# Minibinder variants against the thioesterase YigI

The target is the medium/long-chain acyl-CoA thioesterase YigI from Actinomycetota.

Target sequence: MVTLDIGTARMVLAAQPFSVLLGARLEVFEKGRAILAVPMRENLKQQNGFLHGGVLAYAADNAITFAAGSTLGPEVLTSGVTISYVRPASGVTLRAEAEVTYTGRRQAVCRCDLYAVAEDGARVLSAVAQGSVLCVS

Starting minibinder sequence: SEELDPAEEEIKEKLLAELYEMKEQGASTKELVAKIREYKKKHPGDEALQEWFEYFIKGLEHFNNR

A model of the two together, with the target as the first chain:
């Protein structure tokens, strides 16, 4: 079965208006794995100066969708995402690292670990997520 | 991907460049899909490209649906 290369997957991301608004970038796209990066711009921060939890939730959701799509095929719909915020996100980049943990015939379960990355490259775990993705064809 | 030969990769690159230009000019996802379908019609006997085009179309349509 043909799968998308990362260059083509980046166009899929670029066609998502909300992903463009957030400045999301696809850093890794391979079978069972996807890594999405979001710059921590000022207008994405909540009132206390940390990255808004909604941005972390978006990143987990979309990274999980890309990871699952690489195994189930492109006709997928994320049916649920659970996210636990374990530390406020402070840094310059959010990095959402999604991995497929189970693939069935019509579903996949993924984990996503979300890191706040500092200017010097130091990484701090800010959230952990799990999601379910269904094949809709 | 290793499933496309060099001539097929050239076609993919031309399509992607055109899609990025269209996106820059404000094209909707439906318009991008329509362009890919035009390319599908131009390469009917190329099974690897046909599978790649379909995967691409479905990725554009479904990865956007939440």
């Amino acid at each position: 079965m043909v799968t998308l290369d990362i260059g083509t997957a980046r166009m899929v991301l670029a066609a998502q208006p909300f992903s463009v608004l957030l400045g999301a970038r696809l850093e890794v796209f391979e079978k069972g794995r996807a890594i999405l990066a979001v710059p921590m711009r000022e207008n994405l921060k909540q009132q206390n100066g940390f990255l808004h939890g909604g941005v972390l939730a978006y990143a987990a959701d979309n990274a999980i969708t890309f990871a699952a799509g690489s195994t189930l095929g492109p006709e997928v719909l994320t049916s649920g995402v659970t996210i636990s915020y374990v530390r406020p996100a402070s840094g310059v980049t959010l990095r959402a690292e999604a991995e497929v943990t189970y693939t069935g015939r019509r579903q996949a379960v993924c984990r996503c670990d979300l890191y706040a990355v500092a200017e010097d490259g130091a990484r701090v775990l800010s959230a952990v997520a799990q999601g379910s993705v269904l094949c809709v064809s | 991907s290793e499933e496309l030969d060099p001539a097929e990769e050239e076609i993919k690159e031309k399509l992607l460049a055109e899609l990025y230009e269209m996106k820059e000019q404000g094209a909707s996802t439906k318009e991008l899909v329509a362009k890919i379908r035009e390319y599908k019609k131009k390469h009917p006997g190329d099974e690897a490209l046909q599978e790649w085009f379909e995967y691409f179309i479905k990725g554009l349509e479904h990865f956007n649906n939440r």

All structures and binding effects described here are computed predictions, not measurements.

## Round 1: Y20F

Relative to the starting design, which is the first baseline, Y20F seems to leave predicted complex formation unaffected. Y20, in the binder's first helix, rests against target M11, and F20 keeps that contact while also reaching target R10. The hydroxyl appears dispensable, but the edit is not carried forward.

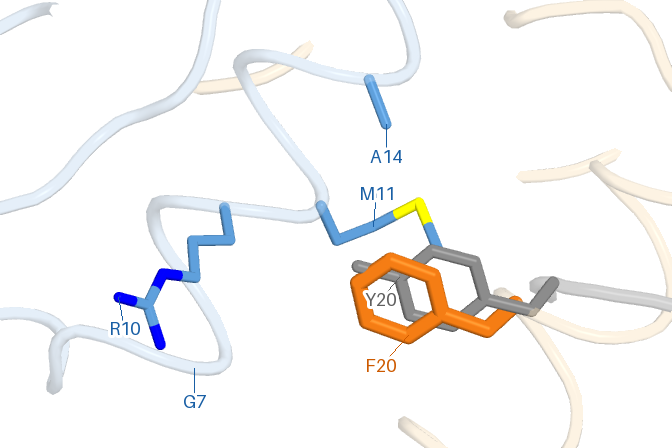
Y20F beside target G7, R10, M11 and A14, with the old side chain in gray, the new one in orange and target residues in blue. Throughout, dashed lines are the polar contacts of just the one model drawn; only those that persist from model to model count as bonds in the text.

## Round 2: G59A

The G59A variant is predicted to bind the target far more strongly than the baseline. In the binder's third helix, G59 only grazes target V12 and P74, whereas A59 sits against V12. The added methyl group probably fills a small hydrophobic gap, and alanine also favors a helix more than glycine does. This variant becomes the baseline.

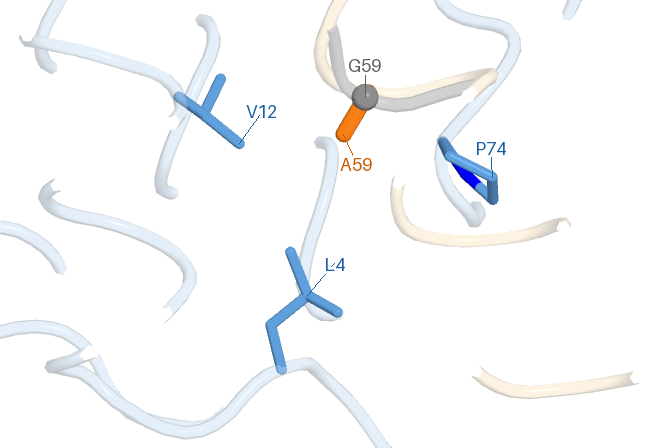
G59A with target L4, V12 and P74.

## Round 3: L32K, Y55F and F56L

With L32K, Y55F and F56L, modelled binding parallels the baseline. Binder position 32, in the second helix, stays at the margin near target A15. In the third helix, F55 loses the tyrosine's hydrogen bonds to target T3 and the G69 backbone but still lies against L4, G73 and P74. Binder F56 contacts target T8, M11 and V12, while the smaller L56 only brushes T8 and V12. The contacts do not explain why these losses are tolerated, and none of the edits is kept.

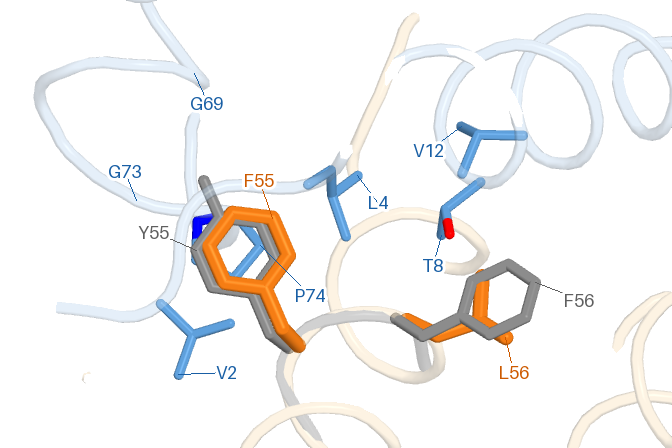
Y55F and F56L with target V2, L4, T8, V12, G69, G73 and P74.

## Round 4: F56H

Relative to the baseline, F56H is predicted to strongly disfavor complex formation. H56 still touches target T8 and M11 and adds a hydrogen bond to T8, but loses V12. The salt bridge from binder K12 to target D5 also disappears. Since leucine is tolerated in round 3, the likely cost is placing a polar ring against a largely hydrophobic surface. F56 stays.

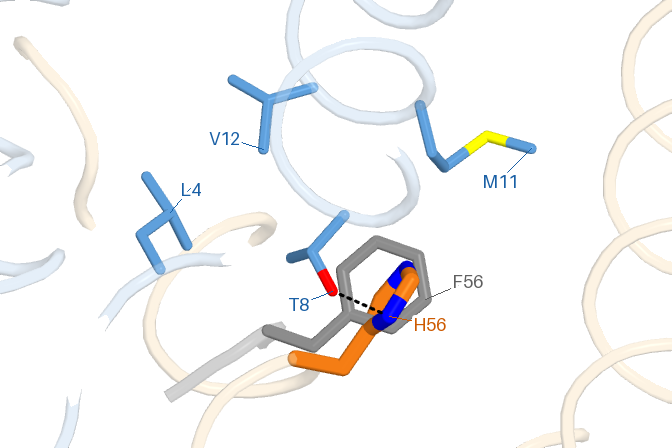
F56H with target L4, T8, M11 and V12.

## Round 5: E2N

The E2N variant is expected to bind about as strongly as the baseline. E2, in the binder's N-terminal loop, has no stable contact with the target, while N2 leans on target V2. A contact between two chain ends may be too mobile to matter, and the baseline is unchanged.

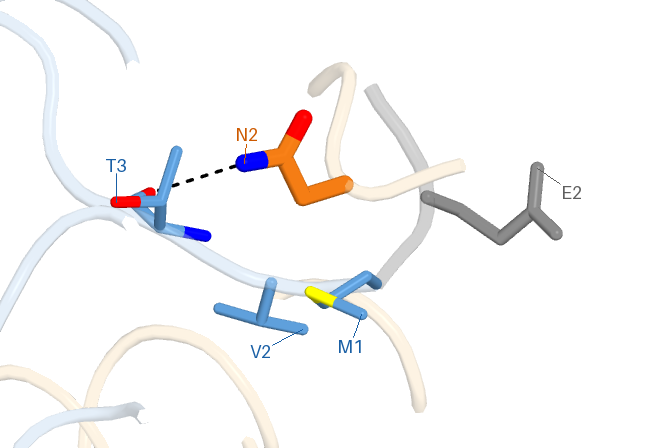
E2N with target M1, V2 and T3.

## Round 6: K58H

In computed binding, the K58H variant underperforms the baseline. Both side chains reach from the third helix to target P74 and E75, but histidine replaces the salt bridge to E75 with a hydrogen bond. Shorter and mostly neutral, it is probably a poorer partner for the carboxylate. Binder K23 and T29 also lose their contacts with target A15. K58 is retained.

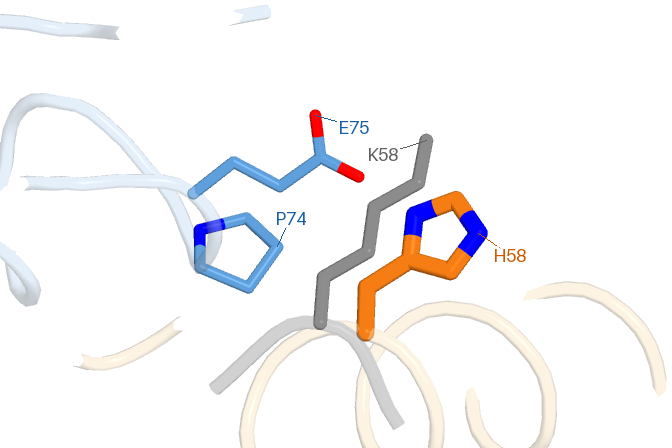
K58H with target P74 and E75.

## Round 7: L16N, W52L and F63H

Together, L16N, W52L and F63H are predicted to disfavor complex formation relative to the baseline. In the first helix, N16 hydrogen-bonds to target T8 in place of leucine's nonpolar contact. In the third, L52 loses the tryptophan's contact with T8 and only skims target L4. In the binder's C-terminal loop, H63 keeps target V12, T65, F66 and V76 but gives up G69, P74 and a backbone hydrogen bond to Q16. Reduced hydrophobic contact is a plausible cause, though no single edit can be blamed. All are dropped.

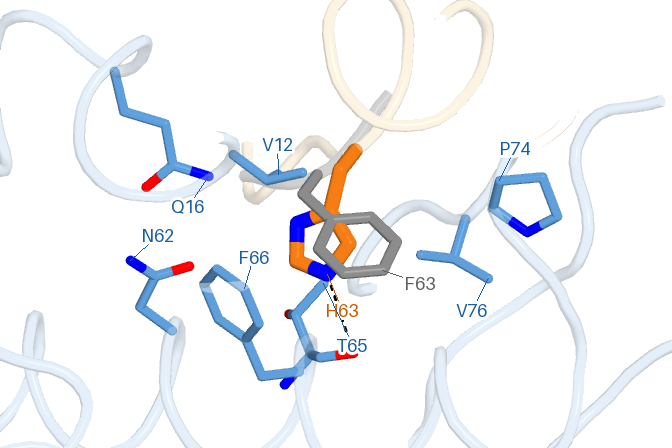
F63H with target V12, Q16, N62, T65, F66, P74 and V76.

## Round 8: L60F

The L60F variant is modelled as binding less strongly than the baseline. L60, in the third helix, touches target V12, and F60 spreads onto M11 and A15 as well, while binder K23 loses its contact with A15. The ring may crowd its neighbors, so touching more of the target need not mean fitting it better. L60 stays.

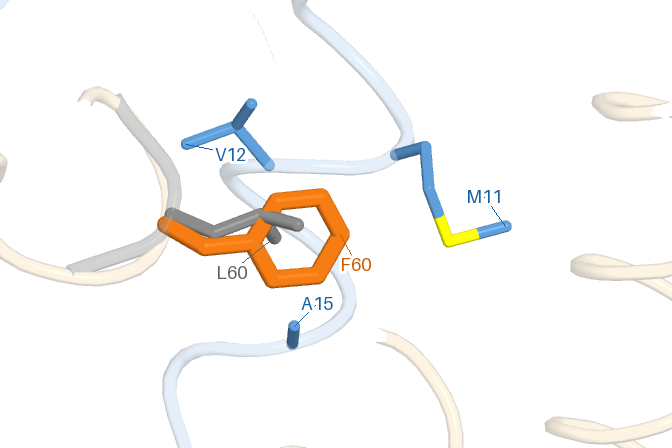
L60F with target M11, V12 and A15.

## Round 9: F63P

The F63P variant's predicted binding falls short of the baseline. Binder F63 nestles among target V12, T65, F66, G69, P74 and V76, with a backbone hydrogen bond to Q16. P63 loses all of this and only brushes target V76 and L77. Proline probably cannot fill the site and may also redirect the loop, so F63 remains in the baseline.

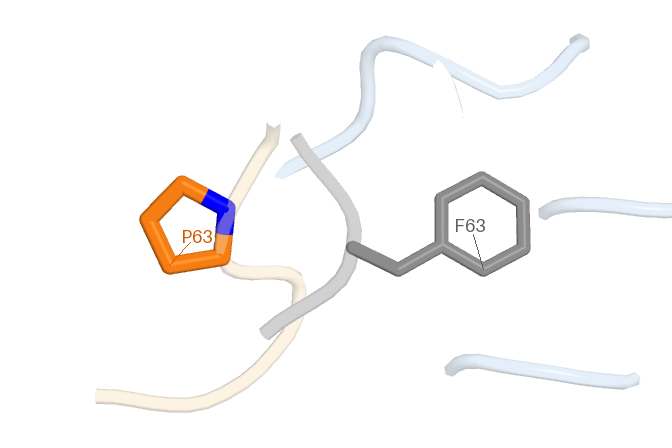
F63P, with the previous binder superimposed on the new pose and no target residue drawn.

## Round 10: T29I, W52D and H62T

Relative to the baseline, T29I, W52D and H62T seem to disfavor modelled complex formation. In the second helix, I29 cannot make threonine's hydrogen bond to the backbone of target A15. D52 leaves target T8 and makes only glancing contact with V2 and T3, while T62, in the third helix, still meets target E75. Replacing a large ring with a short acid at position 52 may be costly, but its effect is not isolated. The edits are not kept.

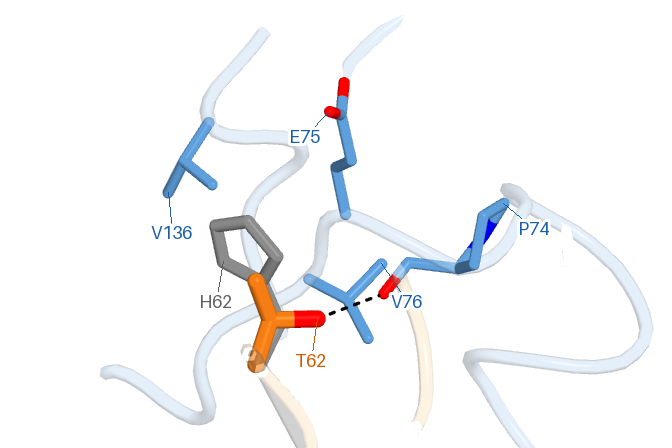
H62T with target P74, E75, V76 and V136.

## Round 11: Y20F, W52Y and F63H

The variant with Y20F, W52Y and F63H outperforms the baseline in predicted binding. F20 gives up a hydrogen bond to the backbone of target M11 and lies against R10 and M11. Y52 preserves the contact with target T8 and adds a hydrogen bond to it. H63 has the same reduced contacts as in round 7. Elsewhere, binder A59 reaches target P74, and binder N64 pairs its backbone with that of target V76.

Tyrosine plausibly suits T8, which offers both a methyl group and a hydroxyl, but the gain can only be assigned to the combination. All three edits enter the baseline.

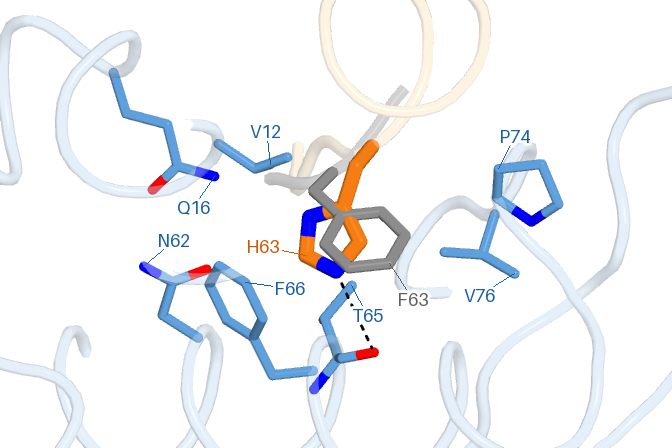
F63H among target V12, Q16, N62, T65, F66, P74 and V76.

## Round 12: F20M, F56E and N64D

The variant with F20M, F56E and N64D is predicted to bind far less strongly than the baseline. M20 keeps target M11 and trades R10 for A14. E56 holds target T8 but loses M11. In the loop, D64 adds a backbone hydrogen bond with target T78 and a contact with L77, while binder R66 loses its bond to T78. A partly buried charge at position 56 would fit the result for F56H, although the other edits may contribute. The baseline stands.

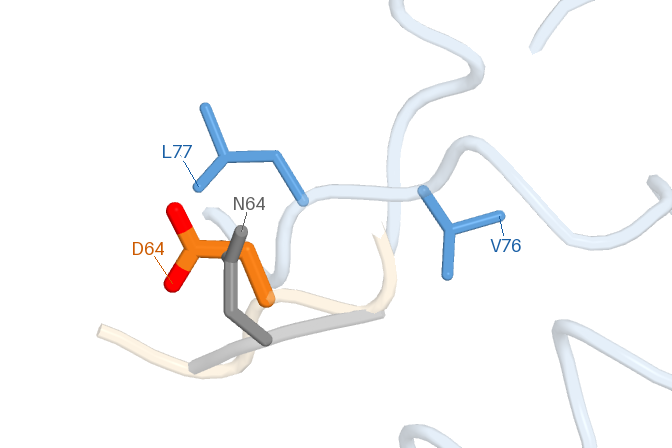
N64D with target V76 and L77.

## Round 13: N65K

Relative to the baseline, N65K seems to leave computed complex formation unaffected. Either residue in this binder loop makes only slight contact with target L77, and the new charge finds no partner. The side chain probably faces mostly solvent, and N65 is retained.

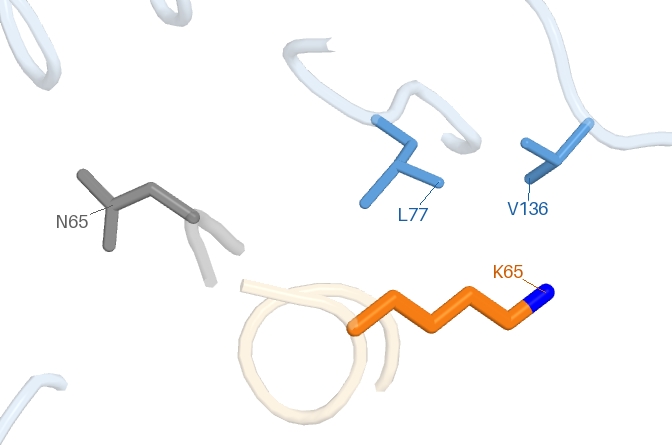
N65K with target L77 and V136, the previous binder superimposed on the new pose.

## Round 14: E2N

Made on the current baseline, E2N is again predicted to give about the same binding strength. Both E2 and N2 merely graze target V2. As in round 5, this side chain appears to matter little, and the edit is not kept.

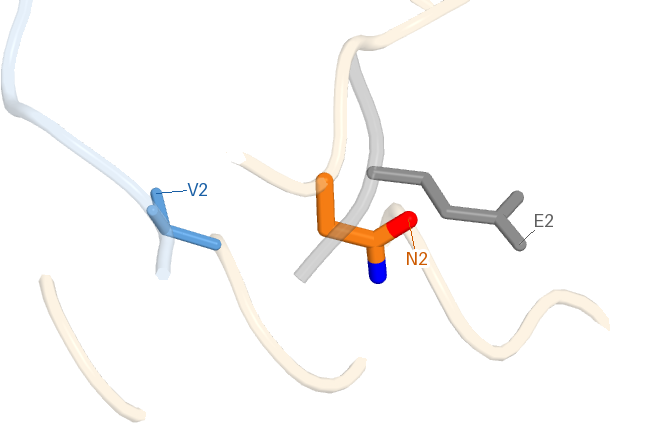
E2N with target V2.

## Round 15: L16F, Y55M and L60H

With L16F, Y55M and L60H, modelled binding underperforms the baseline by a wide margin. Beforehand, binder L16 contacts target G7, binder Y55 covers target M1, L4, G73 and P74, and binder L60 meets target M11 and V12. The variant cannot be placed reliably on the target, so its contacts offer no explanation. Disturbing several hydrophobic contacts at once may be too much for the interface. None of the edits is carried forward.

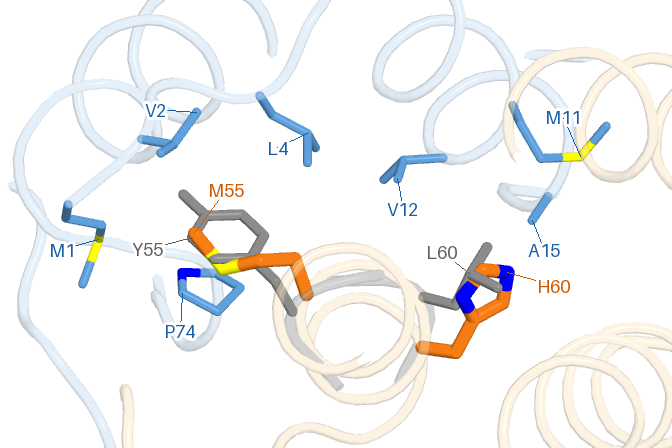
Y55M and L60H, superimposed on the baseline's pose, with target M1, V2, L4, M11, V12, A15 and P74.

## Round 16: H63F

Relative to the baseline, H63F is predicted to favor complex formation. The restored phenylalanine keeps histidine's contacts with target V12, T65, F66 and V76 and regains P74. This single edit suggests that the mostly nonpolar site prefers a hydrophobic ring, and that the gain in round 11 comes despite F63H. The variant becomes the baseline, retaining F20, Y52 and A59.

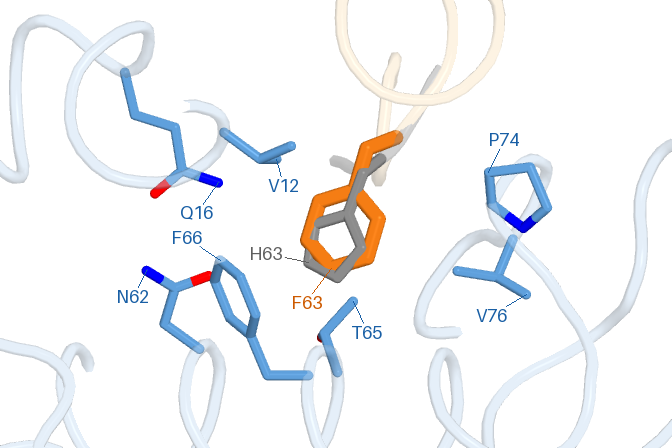
H63F with target V12, Q16, N62, T65, F66, P74 and V76.

## Round 17: L16Q

The L16Q variant is expected to bind less strongly than the baseline. L16 lies against target G7 and T8, whereas Q16 keeps G7 and hydrogen-bonds to target D5 and T8. Binder F63 also loses target P74. The new bonds probably do not repay the cost of taking an amide out of water and removing nonpolar contact. L16 stays.

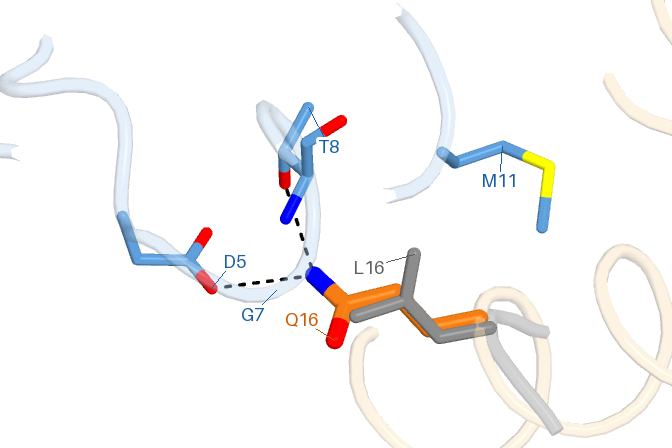
L16Q with target D5, G7, T8 and M11.

## Round 18: K12N

The K12N variant's predicted binding parallels the baseline. K12, in the first helix, forms a salt bridge with target D5, which N12 exchanges for a hydrogen bond to target T8. Binder Y52 meanwhile gains contacts with target L4 and the D5 backbone. These changes may offset one another, or the salt bridge may contribute little. The edit is not adopted.

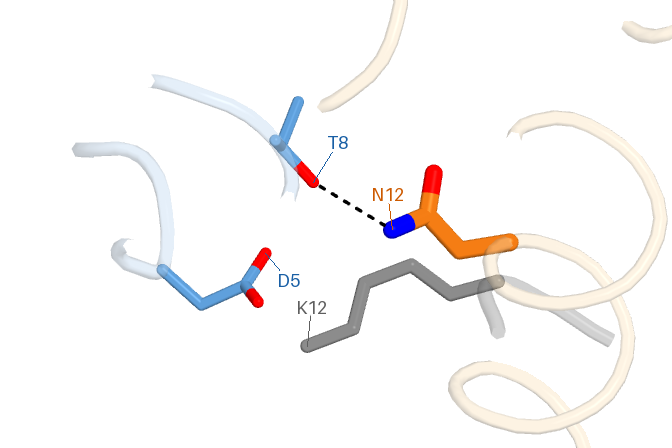
K12N with target D5 and T8.

## The design with Y20F, W52Y and G59A

The best design overall comes from round 16. It is predicted to bind far more strongly than the start, with a confidently modelled interface.

Final sequence: SEELDPAEEEIKEKLLAELFEMKEQGASTKELVAKIREYKKKHPGDEALQEYFEYFIKALEHFNNR

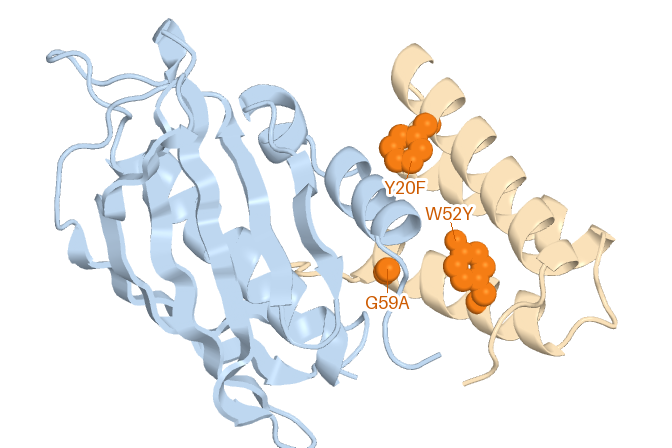
The final complex, with the target in pale blue, the binder in pale orange and the side chains changed by Y20F, W52Y and G59A as orange spheres.

## What the predictions favor against YigI

The predictions favor a largely hydrophobic binder face covering target T8, M11 and V12 and extending to T65, F66, P74 and V76. The binder's third helix and the following loop carry most of this interface. Alanine at position 59 gives the largest gain from a single edit, and phenylalanine at 63 fares better than histidine or proline. Position 56 appears to need a nonpolar side chain, and leucine is preferred to phenylalanine at 60 and to glutamine at 16.

Around this core, lysine is favored over histidine at binder position 58, beside target E75, although the final model shows contact without the salt bridge. Tyrosine at 52 and an aromatic ring at 55 are reasonable choices, supported only by combined edits. Binder positions 2, 12, 20 and 65 tolerate the single edits tried.

The predictions argue against polar or charged side chains in the hydrophobic face, even when they add hydrogen bonds, and against extra bulk at position 60 or loss of the aromatic ring at 63.